# Substitutions in a minibinder against a RimJ/RimL family acetyltransferase

Target sequence: MRGRQDDEAERQAGAESHEWSLRRMTPADLPELLDGQRRGAVLGLADVFDQTAHPFPLEEIRDRWVAELQDRSIAAYVVTRAGGGVLGFAARRGDELLHFGTSPETWGSGLATWLHDALLRTYPPEVRRLRLWVFGDNRRARRLYEKLGWTATGRQRRTSYPPHPLLLEYEVTRR

Starting binder sequence: FYDMEIDFEVIRKHLYLDDSEEAKRIQEKFDKALERFEELERRGDEADDAERDRLYRELQRLFREYLDLMERE

The two are predicted to dock like this:
């Protein structure tokens, strides 16, 4: 009997994380992507938005993606698993990490770290200092970015939509 | 993780991809609302919140109107 074959099979099953791929987002991705984004926002932004009073604005976010996908200054990506399936999204513009999210079933798998590092490699090499805005009350996201080396700049702003949650600016210098 | 912010200048650029008369009417309404919205954003005065919130919703509605028009064409 050879437990080594069983260990290799278990490692192969666990190697699903090594089969993650980053590719450009297309409009065809939006139905699947938006389902994951909505579910992640409901769970991950619970301390920012009361879902009864301020439900996730699915149509408005879809419309935003439609416009952003045609904007040449914005690079938008999806992360997929081997065999298909959209697991998350990321977008950049200039020196900014513009959008970033992963589907809830992937949380705790290392995907967010993988996606972050993959996105950072897509910036032009001359862009060394990156910025992002994160909800001050989104403690999970802030902890992730701090763990990844981002630091608060001290700048903040109110969002333009009710209930006007506060956004905090973070920065990182990549090497 | 999640950023729900909408950059209406990105939206505005998208609206100018079509030159039909119906699209031009939507574009004109959008430009007027955006100019006022941006003025209120620059002022940063919470006393303007009600008007700014109305304009935010109007800008979203106008873009939805535009996308609905494009689906019919």
């Amino acid at each position: 009997m050879r437990g080594r074959q069983d260990d290799e099979a278990e490692r192969q099953a666990g190697a699903e994380s090594h089969e993650w791929s980053l590719r450009r987002m297309t409009p065809a991705d939006l139905p699947e992507l938006l389902d994951g984004q909505r579910r992640g926002a409901v769970l991950g932004l619970a301390d920012v938005f009361d879902q009864t009073a301020h439900p996730f604005p699915l149509e408005e976010i879809r419309d935003r993606w439609v416009a952003e996908l045609q904007d040449r200054s914005i690079a938008a990506y999806v992360v997929t698993r081997a065999g298909g399936g959209v697991l998350g999204f990321a977008a950049r513009r200039g020196d900014e990490l513009l959008h970033f999210g992963t589907s809830p079933e992937t949380w705790g798998s290392g995907l967010a770290t993988w996606l972050h590092d993959a996105l950072l490699r897509t910036y032009p090499p001359e862009v060394r200092r990156l910025r992002l805005w994160v909800f001050g009350d989104n403690r999970r996201a802030r902890r992730l970015y701090e763990k990844l080396g981002w630091t608060a700049t001290g700048r903040q702003r109110r969002t333009s939509y009710p209930p006007h949650p506060l956004l905090l600016e973070y920065e990182v210098t990549r090497r | 993780f999640y950023d729900m912010e909408i950059d209406f200048e990105v939206i505005r650029k998208h609206l100018y991809l079509d030159d039909s008369e119906e699209a031009k009417r939507i574009q004109e309404k959008f430009d007027k609302a955006l100019e006022r919205f941006e003025e209120l954003e620059r002022r940063g005065d919470e006393a303007d919140d009600a008007e700014r919130d109305r304009l935010y919703r109007e800008l979203q509605r106008l873009f939805r109107e535009y996308l609905d028009l494009m689906e019919r064409e």

The target is an actinomycete protein N-acetyltransferase of the RimJ/RimL family. The 73-residue binder lays its N-terminal loop against a largely hydrophobic surface that includes the target's Leu45, Phe49, Phe56 and Phe100. Its first and third helices meet the target helix around Asp63 and Ala67, while its second and third reach the stretch from Arg158 to His164. All structures and outcomes here are model predictions, and experiments could tell a different story.

## M4Y

The M4Y variant will presumably bind more strongly than the starting design. Met4, in the binder's N-terminal loop, rests against the target's Leu45, Phe49, Phe56 and Pro57. Tyrosine keeps these partners and also reaches the target's Tyr161. Fuller coverage of this aromatic patch plausibly outweighs the contacts lost by binder Phe1, Asp3 and Phe37. M4Y becomes the running best.

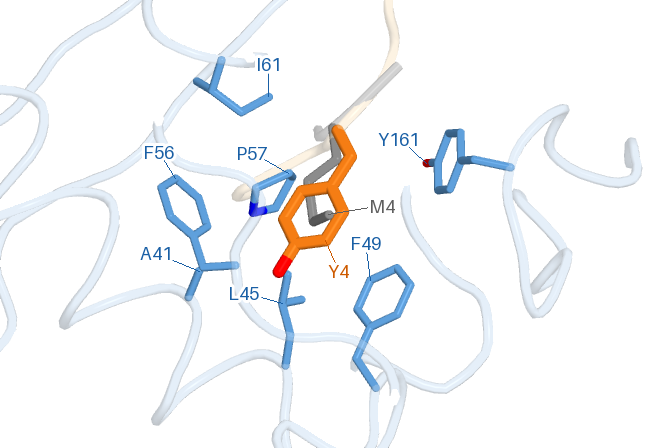
M4Y, with the old side chain gray, the new one orange, and target residues including Phe49, Phe56 and Tyr161 blue. These views use one predicted model apiece and draw its polar contacts as dashes; the text follows the consensus of the predictions, so the two can differ.

## D53T

The predicted affinity of D53T comes out even with the running best. In the binder's third helix, Asp53 touches the target's Pro162 and hydrogen-bonds to His164. Threonine does both, so the negative charge appears dispensable. Asp53 stays for now.

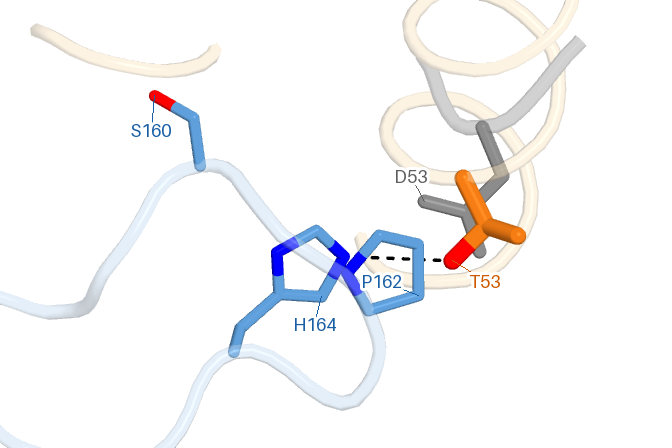
D53T with target Ser160, Pro162 and His164.

## F1R

The computed outcome of F1R is a large loss of binding. The binder's Phe1 nestles among the target's Phe100, Ala141, Leu144 and Tyr145. Arginine shifts toward Gly101 and Thr102, bringing its charge near the target's Arg140. Binder Tyr2 also loses its backbone hydrogen bond to Phe100, and Asp3 its salt bridge to target Arg64. A long, charged side chain seems ill suited to this hydrophobic site.

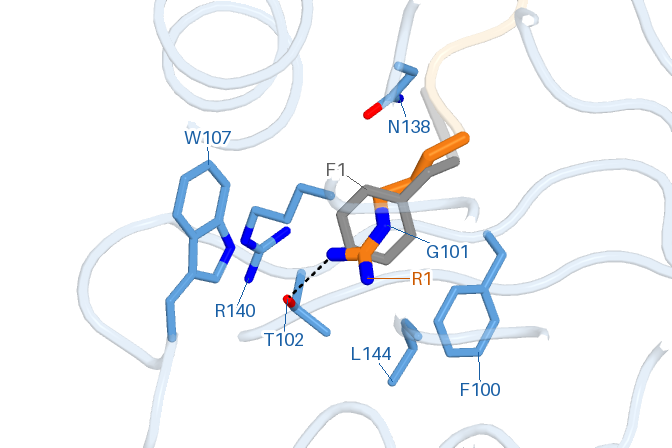
F1R with target Phe100, Thr102, Arg140 and Leu144.

## Q60E

For Q60E, the prediction is unchanged binding. Gln60, in the binder's third helix, lies against the target's Glu60. Glutamate keeps that contact while putting like charges together. Any repulsion may be offset by new hydrogen bonds from binder Tyr4 and Glu5, although others are lost. Glutamine is retained.

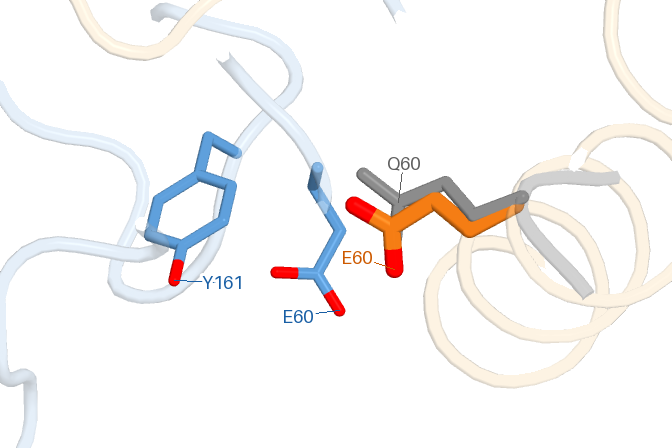
Q60E with target Glu60 and Tyr161.

## Y4L

After Y4L, the binder likely binds as before. Leucine gives up the target's Leu45, picks up Ile61, and keeps Phe49, Phe56, Pro57 and Tyr161. An aromatic ring therefore seems unnecessary. Tyrosine and leucine both reach Tyr161 where methionine does not, which may be what matters. Tyr4 stays.

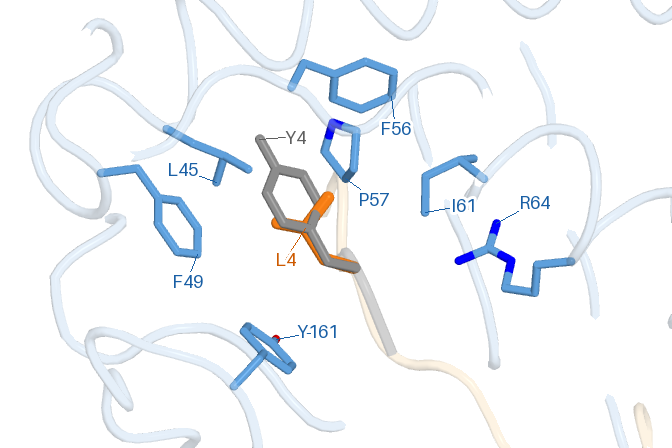
Y4L with target Leu45, Phe49, Phe56, Ile61 and Tyr161.

## R64H

The R64H variant is predicted to bind as strongly as the running best. The binder's Arg64, in the third helix, forms a salt bridge with the target's Asp63 but sits near its Arg62. Histidine hydrogen-bonds to Asp63 and Glu59 instead. Losing an attraction and a repulsion together may roughly balance, and arginine is kept.

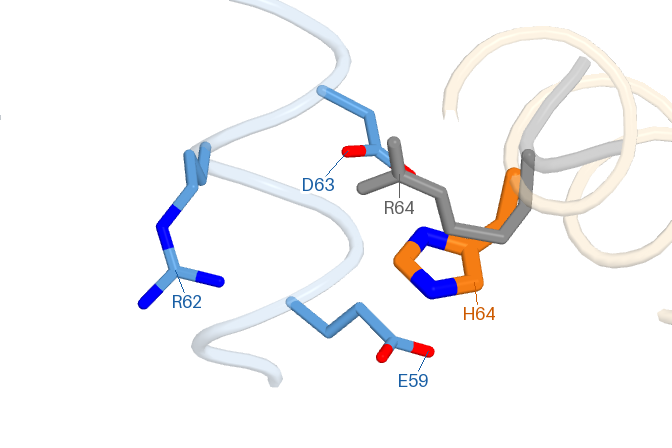
R64H with target Glu59, Arg62 and Asp63.

## L67K

L67K will presumably bind much more weakly than the running best. Leu67, near the end of the binder's third helix, leans on the target's Asp63. Lysine keeps that contact and adds a salt bridge, while binder His14 loses touch with target Val66. The contacts do not readily explain so large a loss. Leucine may help seat the helices, or the ion pair may not repay the cost of stripping water from lysine.

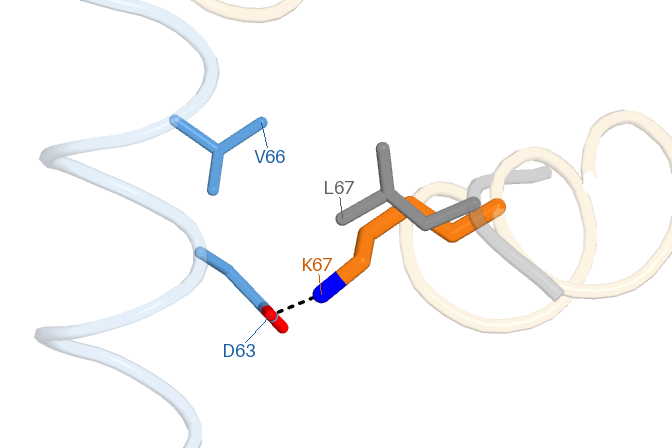
L67K with target Asp63 and Val66.

## D53Y

Set against the running best, the modelled affinity of D53Y comes out ahead. Tyrosine at binder position 53 gives up the hydrogen bond to the target's His164 and lies against Tyr161 as well as Pro162. Nearby, binder Glu46 gains a salt bridge to target Arg158, Asp49 meets His164, and Phe37 regains Ser160.

Since threonine makes no difference, simply removing the charge is unlikely to be the cause. The broad ring probably suits the tyrosine and proline surface better. The running best is now M4Y + D53Y.

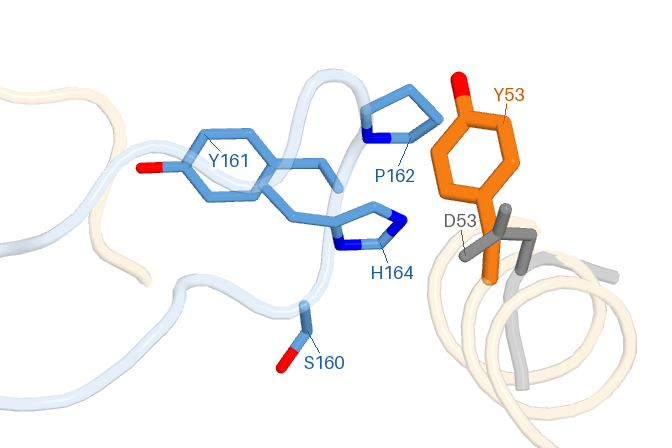
D53Y with target Tyr161, Pro162 and His164.

## D3N

The predicted outcome of D3N is no change in binding. Asp3, in the binder's N-terminal loop, forms a salt bridge with the target's Arg64 and a hydrogen bond with His99. Asparagine trades these for a hydrogen bond to the Leu98 backbone and contact with Phe135, while its own backbone still holds Arg64. The exchange looks even, and Asp3 stays.

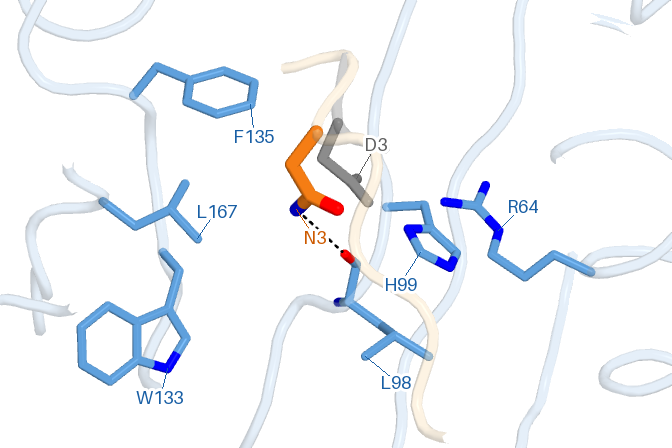
D3N with target Arg64, Leu98, His99 and Phe135.

## F1R on the M4Y + D53Y background

Here F1R is predicted to weaken binding greatly relative to the running best. Arginine loses the phenylalanine's contacts with the target's Ala141, Leu144 and Tyr145, and makes only a backbone hydrogen bond to Phe100, which binder Tyr2 gives up. No close approach to Arg140 appears this time, so that repulsion cannot be the whole explanation.

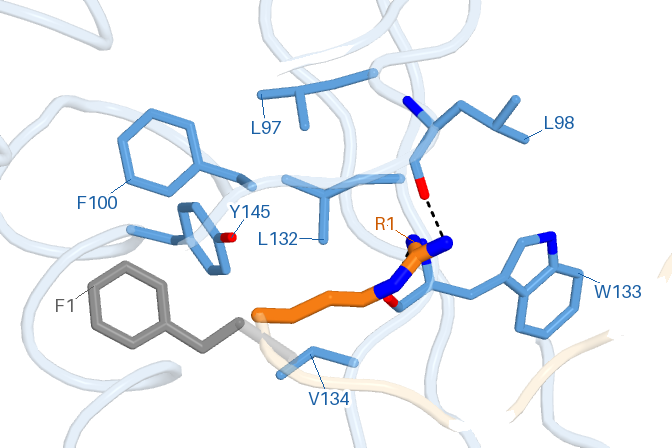
F1R with target Leu98, Phe100, Val134 and Tyr145.

## R52L

After R52L, the binder likely binds far more loosely. Arg52, in its third helix, lies against the target's Ser160 and close to Arg158. Leucine removes the like-charge pairing but only grazes Ser160, Pro162 and His164. Farther away, binder Tyr2, Asp3 and Glu5 lose hydrogen bonds while Tyr4 gains others. Arginine's reach may help position the whole binder, despite its apparently awkward charge.

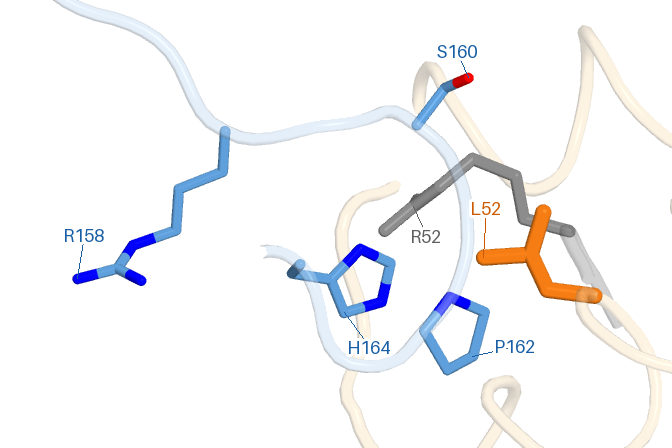
R52L with target Arg158, Ser160, Pro162 and His164.

## F1G

The F1G variant is expected to bind as strongly as the running best. Glycine loses all the ring contacts, yet its backbone hydrogen-bonds to the target's Phe100 and Tyr145. Binder Tyr2 loses its bond to Phe100, just as it does with arginine. The F1R penalty thus probably comes from accommodating arginine, more than from losing that bond or the ring. Phe1 is retained.

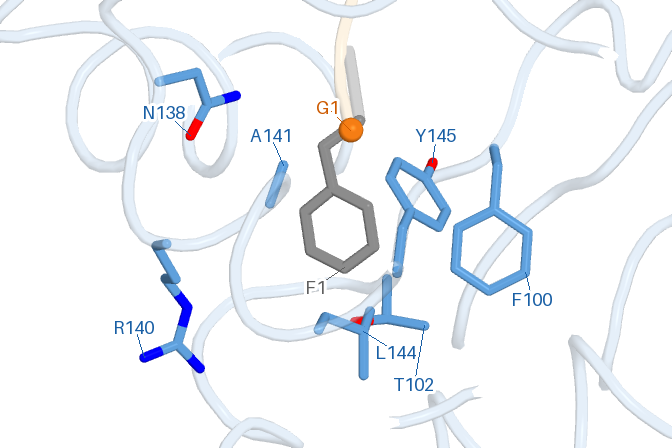
F1G with target Phe100, Ala141, Leu144 and Tyr145.

## H14F

H14F will presumably bind on par with the running best. His14, in the binder's first helix, covers the target's Val66, Ala67 and Gln70, and phenylalanine covers the same residues. Histidine's polar nitrogens seem to contribute little, though it stays in place.

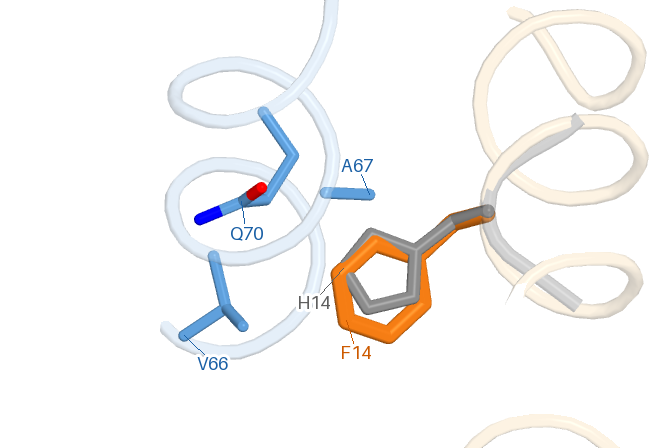
H14F with target Val66, Ala67 and Gln70.

## K13I

The computed affinity of K13I comes out behind the running best. Lys13, in the binder's first helix, forms a salt bridge with the target's Asp71. Isoleucine, shorter and uncharged, makes no lasting contact with the target, and neighbouring His14 slips away from target Val66. The ion pair probably helps secure this helix.

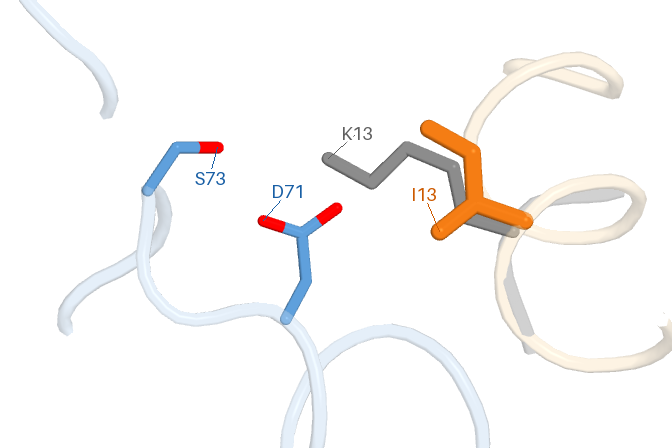
K13I with target Asp71 and Ser73.

## H14Y

H14Y makes no predicted difference to binding. Like histidine and phenylalanine, tyrosine at binder position 14 rests on the target's Val66, Ala67 and Gln70, and its hydroxyl finds no new partner. These rings appear interchangeable here, and His14 is kept.

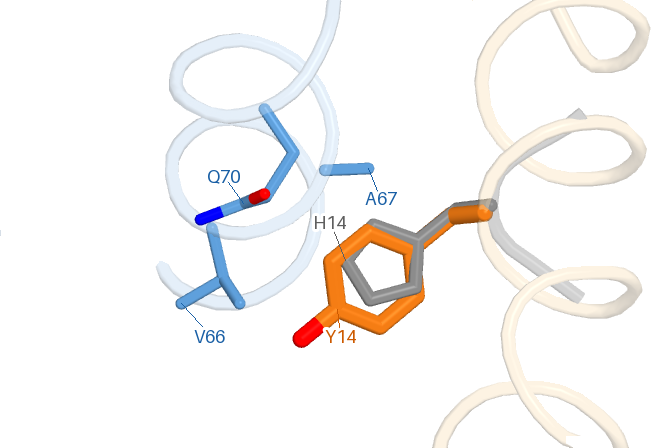
H14Y with target Val66, Ala67 and Gln70.

## D49S

For D49S, the prediction is weaker binding than the running best. Asp49, early in the binder's third helix, forms a salt bridge with the target's Arg158 and touches His164. Serine loses the bridge and only brushes His164, and binder Glu46 loses its own bridge to Arg158. The aspartate probably holds that arginine where both acids can engage it.

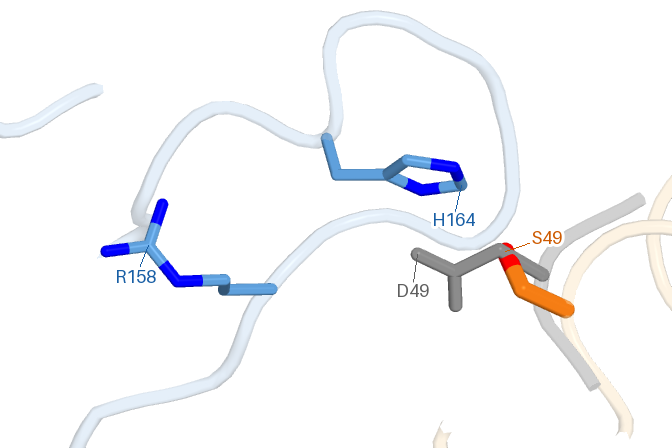
D49S with target Arg158 and His164.

## The best design and what the target wants

The best design is M4Y + D53Y. It is predicted to bind far better than the starting design, and its interface is modelled with confidence.

Final sequence: FYDYEIDFEVIRKHLYLDDSEEAKRIQEKFDKALERFEELERRGDEADDAERYRLYRELQRLFREYLDLMERE

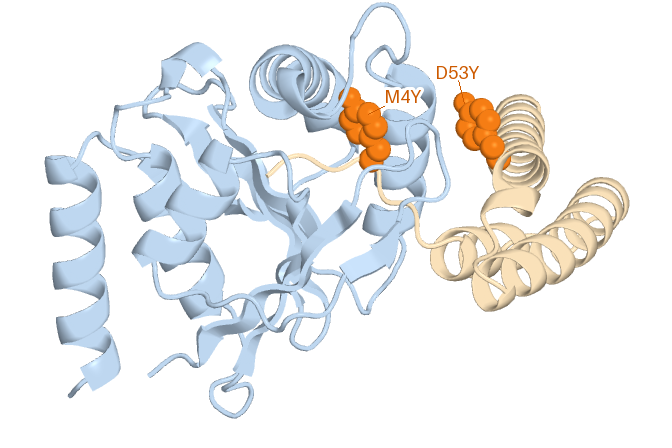
The final complex, with the target pale blue, the binder pale orange, and the side chains that differ from the start as orange spheres.

The predictions favor hydrophobic contact around the target's Tyr161, where both improvements add a contact. Binder position 4 takes tyrosine or leucine, which also cover Phe49, Phe56 and Pro57. At position 53, tyrosine against Tyr161 and Pro162 does better than aspartate or threonine. Binder Tyr2, Glu5 and Val10 also have extensive contacts, but no variant tests them.

The predictions also favor keeping binder Lys13 opposite target Asp71, Asp49 opposite Arg158, Arg52 against Ser160, and Leu67 against Asp63. Binder position 1 tolerates phenylalanine or glycine, and position 14 any of the rings tried. Positions 3, 60 and 64 accept the polar alternatives tested.

The substitutions to avoid are arginine at position 1, leucine at 52 and lysine at 67, followed by those that break the salt bridges at 13 and 49. Charge pairing alone is an unreliable guide on this surface, since adding a salt bridge at 67 and removing a like-charge pair at 52 both come with large predicted losses.